# Reading nanobody swaps against a thioredoxin family protein

The target is a thioredoxin family protein from a Gemmatimonadota bacterium.

Target sequence: MKRAIELVYFEGCPHAIVARERVAEAMRSCGLQEEWTEWDLMDAKTPDWAKRFGSPTVLVDGEDVTGAGPGASAMACRADGAPSTSVIVKALVDW

Starting nanobody, numbered sequentially rather than by an antibody scheme: QVQLVESGGALVQPGGSLRLSCAASGFTVSDYSMRWYRQAPGKEREWVAGMRPRTGSTSYEDSVKGRFTISRDDARNTVYLQMNSLKPEDTAVYYCNVRVGGEYWGQGTQVTVSS

Predicted starting complex, target first:
């Protein structure tokens, strides 16, 4: 079953690079192609639904892998930083 | 606070239909994955159906595919499980589930399929 992976970020957030690296690592460990959608919160074309999240947010099938949900850190650099690789892997393999 | 309240469980004949409801409060159902589980006597709780946030794409456990349909009413903040062609093996307590930081469950609703 193909999973939709999305990364919501903005460039000024120091955790965004770490999140990108961990998404790639998680996908490799699951044998998946390293393909995902990125949404830059500072880009005018980024849809309004994405702006309900902070940077970085890793979404698997539209759901934040940390369980925080939309609105908790909207448009902010998240204090909890990038999710761990193991949290991302769990989201990729669990329903 | 997050709360899930299931309803609609009943005693039905094999081949019958039921619609379960999961009324949610404390969060918006379209923002999270909503899930139905069931637990038969003496068995572990098992996943039945799920609905993804935003897009509402669905997935089902193999034994219920084609018979059960999960749906969502965003205006009422409610999730449903339409159960058709019910079989005795569908007898279980049905639970609604969400992860909003922590994991939350409703109280469950009993479905009994018996002639």

All structures and binding outcomes here are computational estimates, and none has been measured.

## Design 1: S33K

According to the prediction, S33K makes the binder far better at holding the target. The CDR1 serine hydrogen-bonds to target E63. Lysine packs against E63 instead and reaches target D61 to form a salt bridge, while binder R35 gains a hydrogen bond to the backbone of target W95. Pairing with this acidic loop plausibly outweighs lysine's closeness to the positive target R3. This design becomes the parent, the best so far and the base for further swaps.

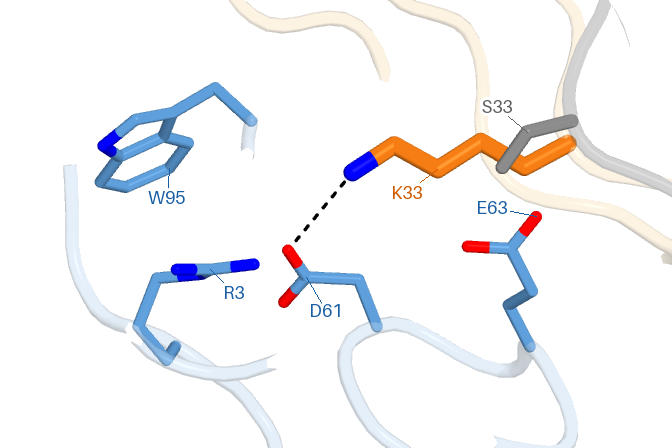
S33K beside target R3, D61, E63 and W95, with the old side chain gray, the new one orange and target residues blue. The close-ups each come from a single predicted structure, whose polar contacts are dashed; some don't hold up in repeat predictions, and the text doesn't count them.

## Design 2: K33R and R99L

K33R and R99L in the binder are predicted to weaken binding greatly. Arginine keeps the charge at 33 but adds bulk, while leucine cannot make the salt bridge between CDR3's R99 and target D94. The model finds no reliable placement for this binder, so either swap could be responsible. The parent stays.

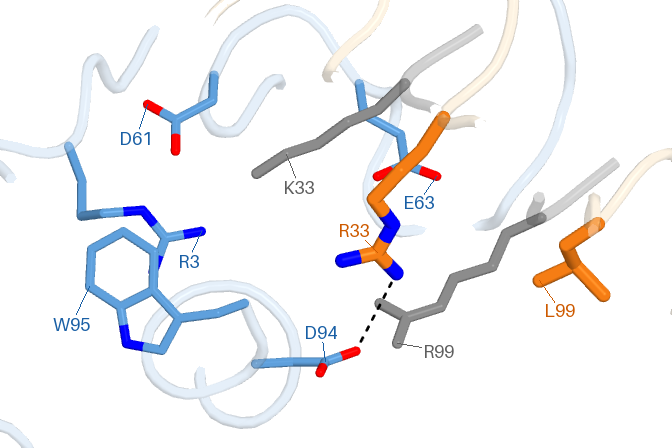
K33R and R99L with target R3, D61, E63, D94 and W95.

## Design 3: R35Y and P53K

With R35Y and P53K, the modelled complex seems far more loosely bound. In the parent, CDR1's R35 forms a salt bridge with target E63 and both packs against and hydrogen-bonds to target W95. CDR2's P53 rests on target G62. The swaps remove a paired charge and a rigid loop residue, but the new contacts are too uncertain to read. Neither is kept.

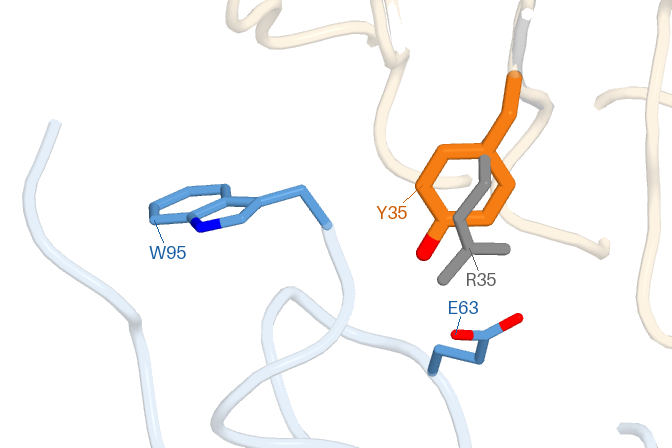
R35Y near target E63 and W95, with the variant laid onto the earlier design's pose.

## Design 4: R35Y and R99I

The prediction has R35Y with R99I holding the target much less well, again without a dependable pose. Neither replacement is charged, so the salt bridges to target E63 and D94 cannot form. R35Y has now fared badly with different partners, which casts suspicion on it without isolating it. The parent is unchanged.

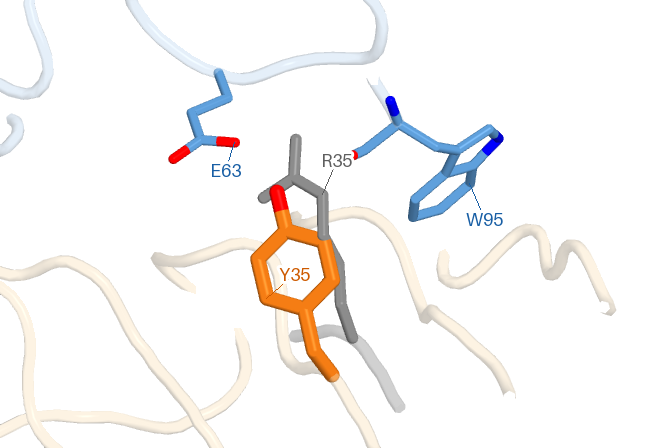
R35Y with target E63 and W95.

## Design 5: P53I and R54D

P53I and R54D in the binder's CDR2 weaken predicted binding. Isoleucine keeps the contact with target G62 and adds target P70. Aspartate still lies against target W49, as arginine does, but brings a negative charge close to target E6. That repulsion may contribute, as may losing proline's rigidity. Both swaps are dropped.

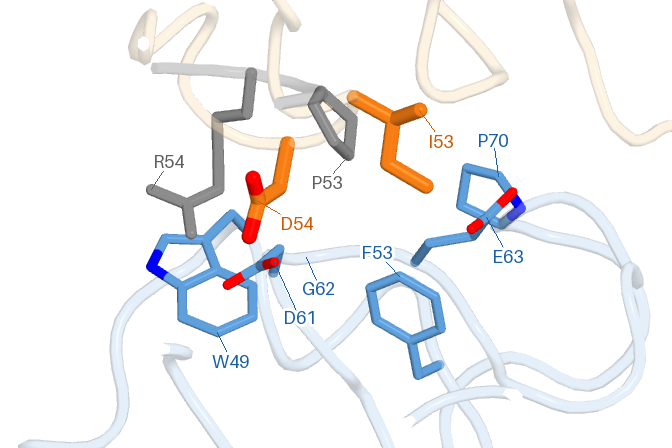
P53I and R54D with target W49, F53, D61, G62, E63 and P70.

## Design 6: R54Y and G101Y

With R54Y and G101Y, the complex seems about as tightly bound in the model. Y54 extends the W49 contact to target R52, F53 and P70. In CDR3, Y101 packs on target A68 and G69 but lacks glycine's backbone hydrogen bond to target G67. Binder R52 also switches its salt bridge from target D61 to E6. Gains and losses may cancel, and the parent stays.

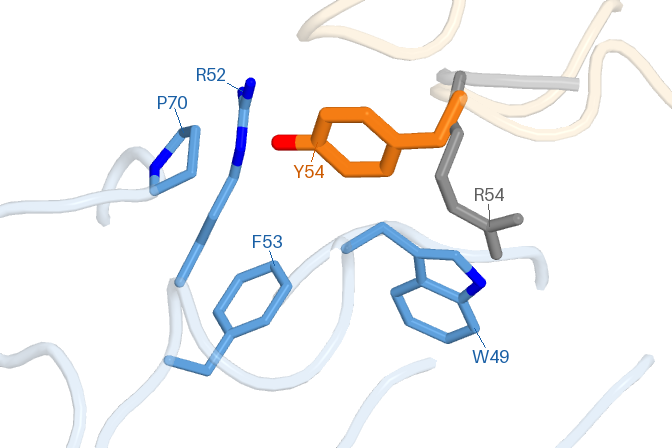
R54Y with target W49, R52, F53 and P70.

## Design 7: R54P

According to the prediction, R54P leaves the binder far worse at holding the target. Both residues touch target W49, so the contacts do not explain the drop. Proline restricts the backbone and removes a positive charge, either of which might matter in CDR2. The swap is discarded.

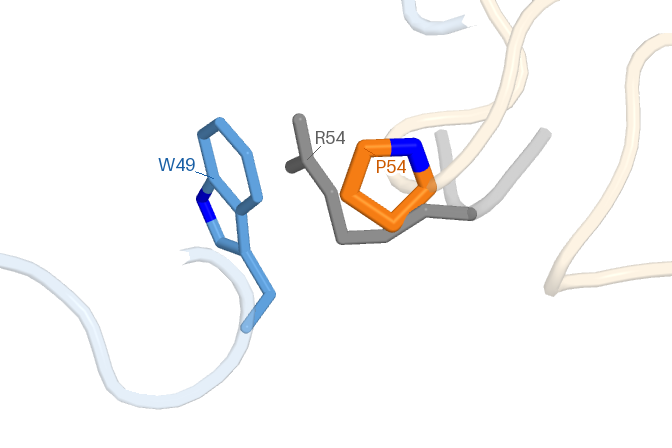
R54P beside target W49.

## Design 8: R52V and R54E

R52V and R54E in the binder sharply weaken predicted binding, and no trustworthy pose emerges. The parent's R52, in CDR2, forms a salt bridge with target D61 and hydrogen-bonds to the backbone of target K2. Valine's side chain can do neither. Glutamate at 54 also makes the loop more negative, probably a poor match for target E6 and D61. The parent stands.

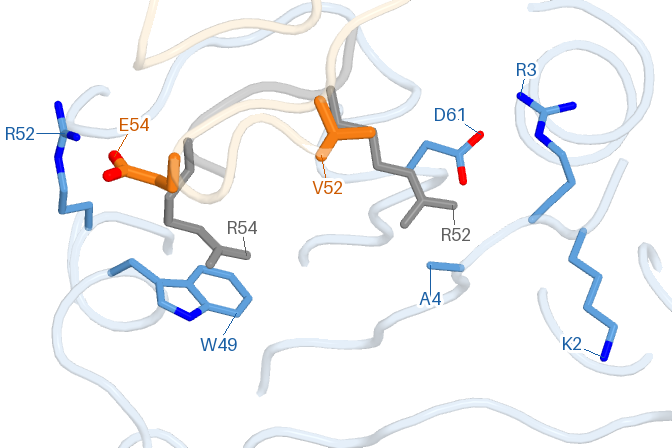
R52V and R54E with target K2, R3, A4, W49, R52 and D61.

## Design 9: S59Y and G101R

With S59Y and G101R, the predicted complex seems more tightly bound. At the end of CDR2, serine touches only target M1, whereas the larger tyrosine also packs on target W95. R101 preserves the backbone hydrogen bond to target G67, adds packing on A68 and forms a salt bridge with D80, though it approaches the like-charged target R78. Both swaps add contact, so the credit cannot be divided. This is the new parent.

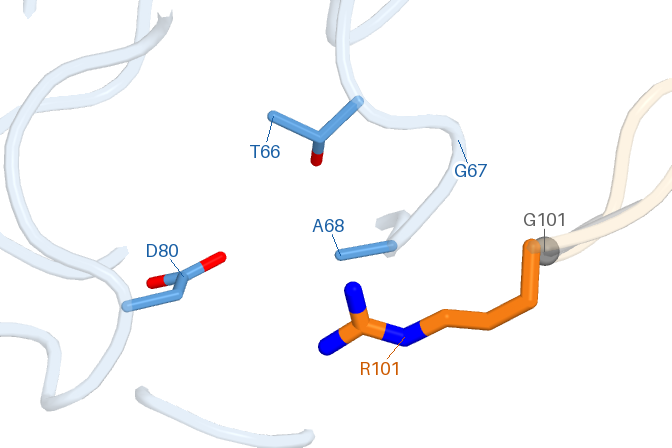
G101R with target T66, G67, A68 and D80.

## Design 10: D31E

The model finds that D31E makes the binder worse at holding the target. Both acids, in CDR1, form a salt bridge with target R52, but glutamate loses aspartate's packing on target P70. Binder Y32 picks up P70 and binder Y59 gains a hydrogen bond to target D61, apparently without compensating. The shorter acid probably fits better, and D31 stays.

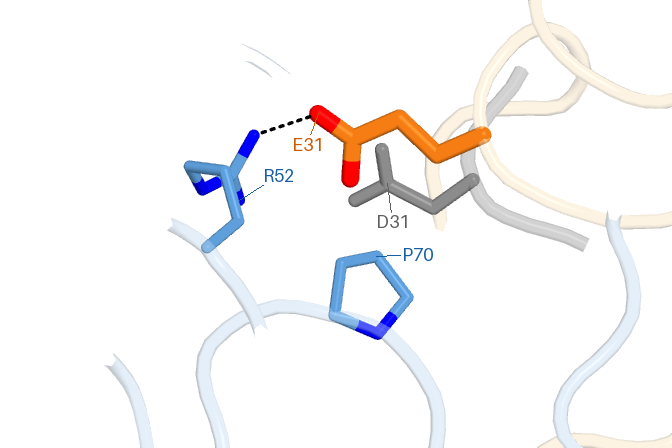
D31E with target R52 and P70.

## Design 11: R52L

R52L in the binder is expected to weaken binding. In this parent, arginine's only steady contact is packing on target D61, which leucine keeps, so the contacts offer little explanation. A positive charge may simply suit this acidic loop even without a fixed salt bridge. Arginine is retained.

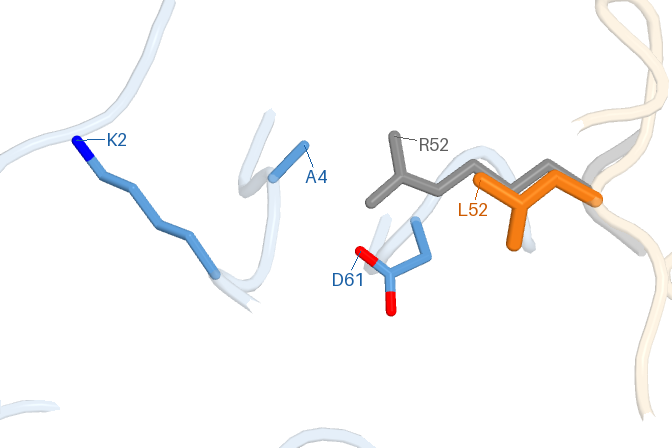
R52L with target K2, A4 and D61.

## Design 12: K33A and G50S

With K33A and G50S, the modelled complex seems more tightly bound. Alanine still packs on target E63, giving up the D61 salt bridge but also the proximity to target R3. In CDR2, glycine has no steady contact, whereas serine hydrogen-bonds to the backbone of target W95.

Binder R52 now forms a salt bridge with E63, albeit near R3, and binder Y59 hydrogen-bonds to D61. These neighbors may be taking over lysine's job on the acidic loop. Neither swap is tested alone, and both enter the new parent.

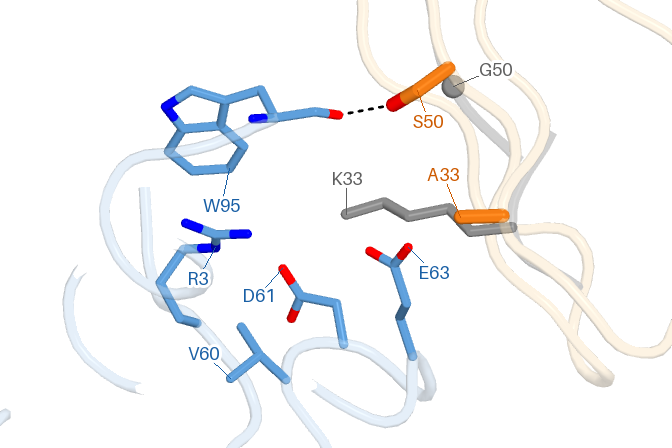
K33A and G50S with target R3, V60, D61, E63 and W95.

## Design 13: R52P

According to the prediction, R52P makes the binder much worse at holding the target. Proline still touches target D61 but loses the salt bridge to E63, and a new bridge from binder R54 to target E6 does not rescue it. The lost charge is a likely cause, perhaps compounded by a stiffened backbone next to binder P53. The parent stays.

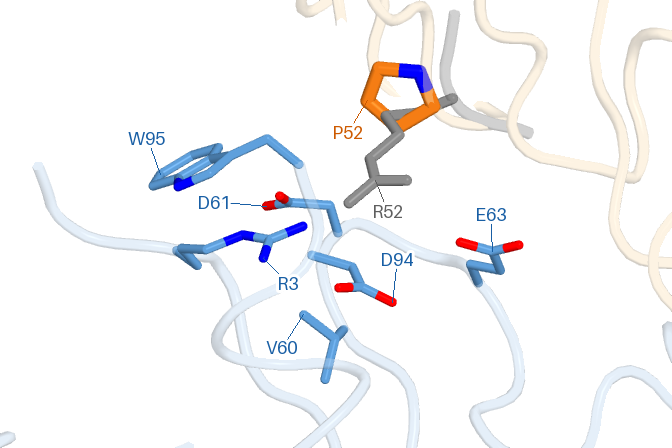
R52P with target R3, V60, D61, E63, D94 and W95.

## Design 14: S50V and R54M

S50V and R54M in the binder greatly weaken computed binding. Valine has no hydroxyl and loses the hydrogen bond to target W95. Methionine adds target F53 and G62 to the W49 contact, but the links from binder R52 to target E63 and from binder Y59 to target D61 disappear. The extra packing seems a poor trade for these polar contacts, and both swaps are dropped.

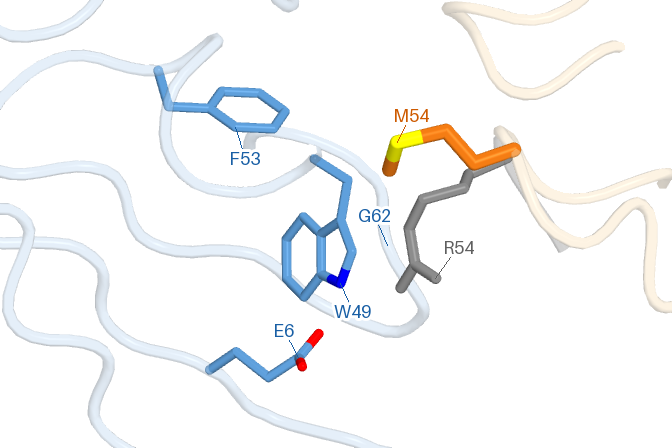
R54M with target E6, W49, F53 and G62.

## Design 15: P53S and R54Y

With P53S and R54Y, the predicted complex seems far looser, and the binder's placement is uncertain. The parent's P53 packs on target G62 and E63, and its R54 on target W49. R54Y is tolerated in design 6, so the more flexible serine is a suspect, although the parent and the accompanying swap both differ there. Neither swap is kept.

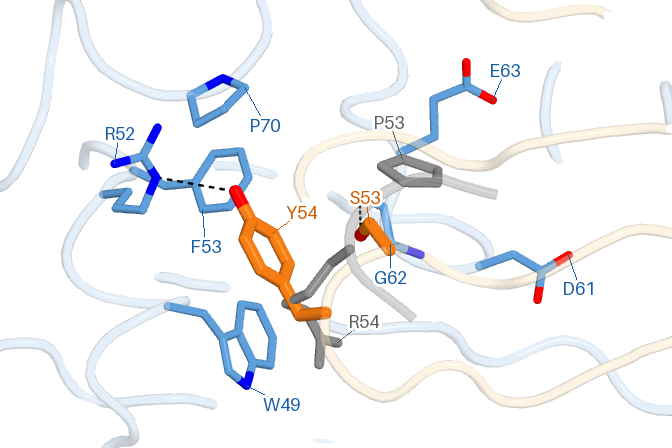
R54Y and P53S with target W49, R52, F53, D61, G62, E63 and P70.

## Design 16: A33W and R101G

The prediction has A33W with R101G holding the target far less well, with no credible pose. Tryptophan may crowd the spot where alanine meets target E63. Glycine removes the side chain at 101, where arginine packs on target A68. Earlier parents accommodate G101, which points toward tryptophan without proving it responsible. The parent is unchanged.

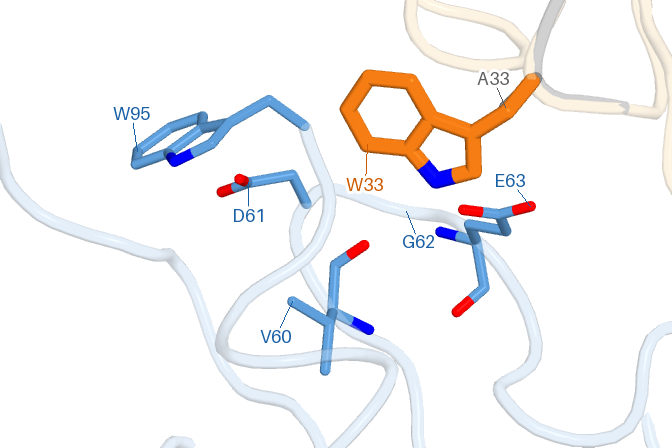
A33W near target V60, D61, G62, E63 and W95, with the variant laid onto the earlier design's pose.

## Design 17: S50G and R52L

S50G and R52L in the binder are predicted to weaken binding severely. Glycine loses the hydrogen bond to target W95, and leucine touches target D61 but cannot pair with E63. Binder Y59 also loses its hydrogen bond to D61. Binder Y37 and R99 gain hydrogen bonds to the W95 backbone, yet these apparently cannot replace the lost polar network. The parent stays.

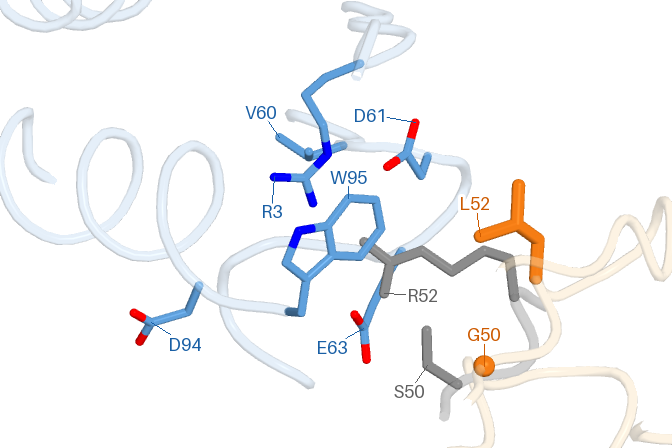
R52L and S50G with target R3, V60, D61, E63, D94 and W95.

## The resulting binder

Design 12 is the best overall, with a confidently modelled interface and far better predicted binding than the start. Its net swaps are S33A, G50S, S59Y and G101R.

Final sequence: QVQLVESGGALVQPGGSLRLSCAASGFTVSDYAMRWYRQAPGKEREWVASMRPRTGSTYYEDSVKGRFTISRDDARNTVYLQMNSLKPEDTAVYYCNVRVRGEYWGQGTQVTVSS

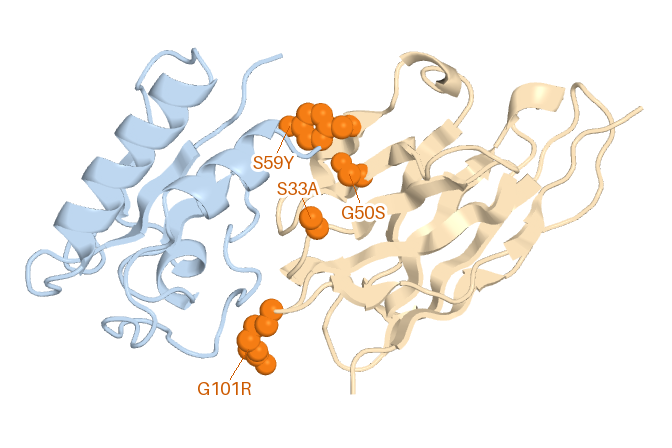
The whole final complex, with the target pale blue, the binder pale orange and side chains that differ from the start as orange spheres.

## What this target wants

The predictions favor positive and polar side chains facing the target's acidic loop. Binder R35 and R52 pair with target E63, and binder Y59 hydrogen-bonds to D61. Position 33 does well as lysine, and the best design uses a small alanine there alongside S50.

At the target's C terminus, the favored arrangement surrounds W95 with binder R35, framework W47 and Y59, offers its backbone the small hydroxyl side chain of S50, and pairs D94 with binder R99. Elsewhere, the short acid of binder D31 meets target R52 and P70, P53 rests on target G62 and E63, and R54 lies against target W49. Binder Y32 and R101 hold the target's G67 to G69 loop through packing and backbone hydrogen bonds.

The clearest things to avoid, from single swaps, are leucine or proline at binder 52, proline at 54 and glutamate at 31. Paired swaps warn less directly against removing R35, R99 or P53, putting an acid at 54, or placing arginine or tryptophan at 33. Throughout, the predictions favor added packing only when the charged and hydrogen-bonded network survives with it.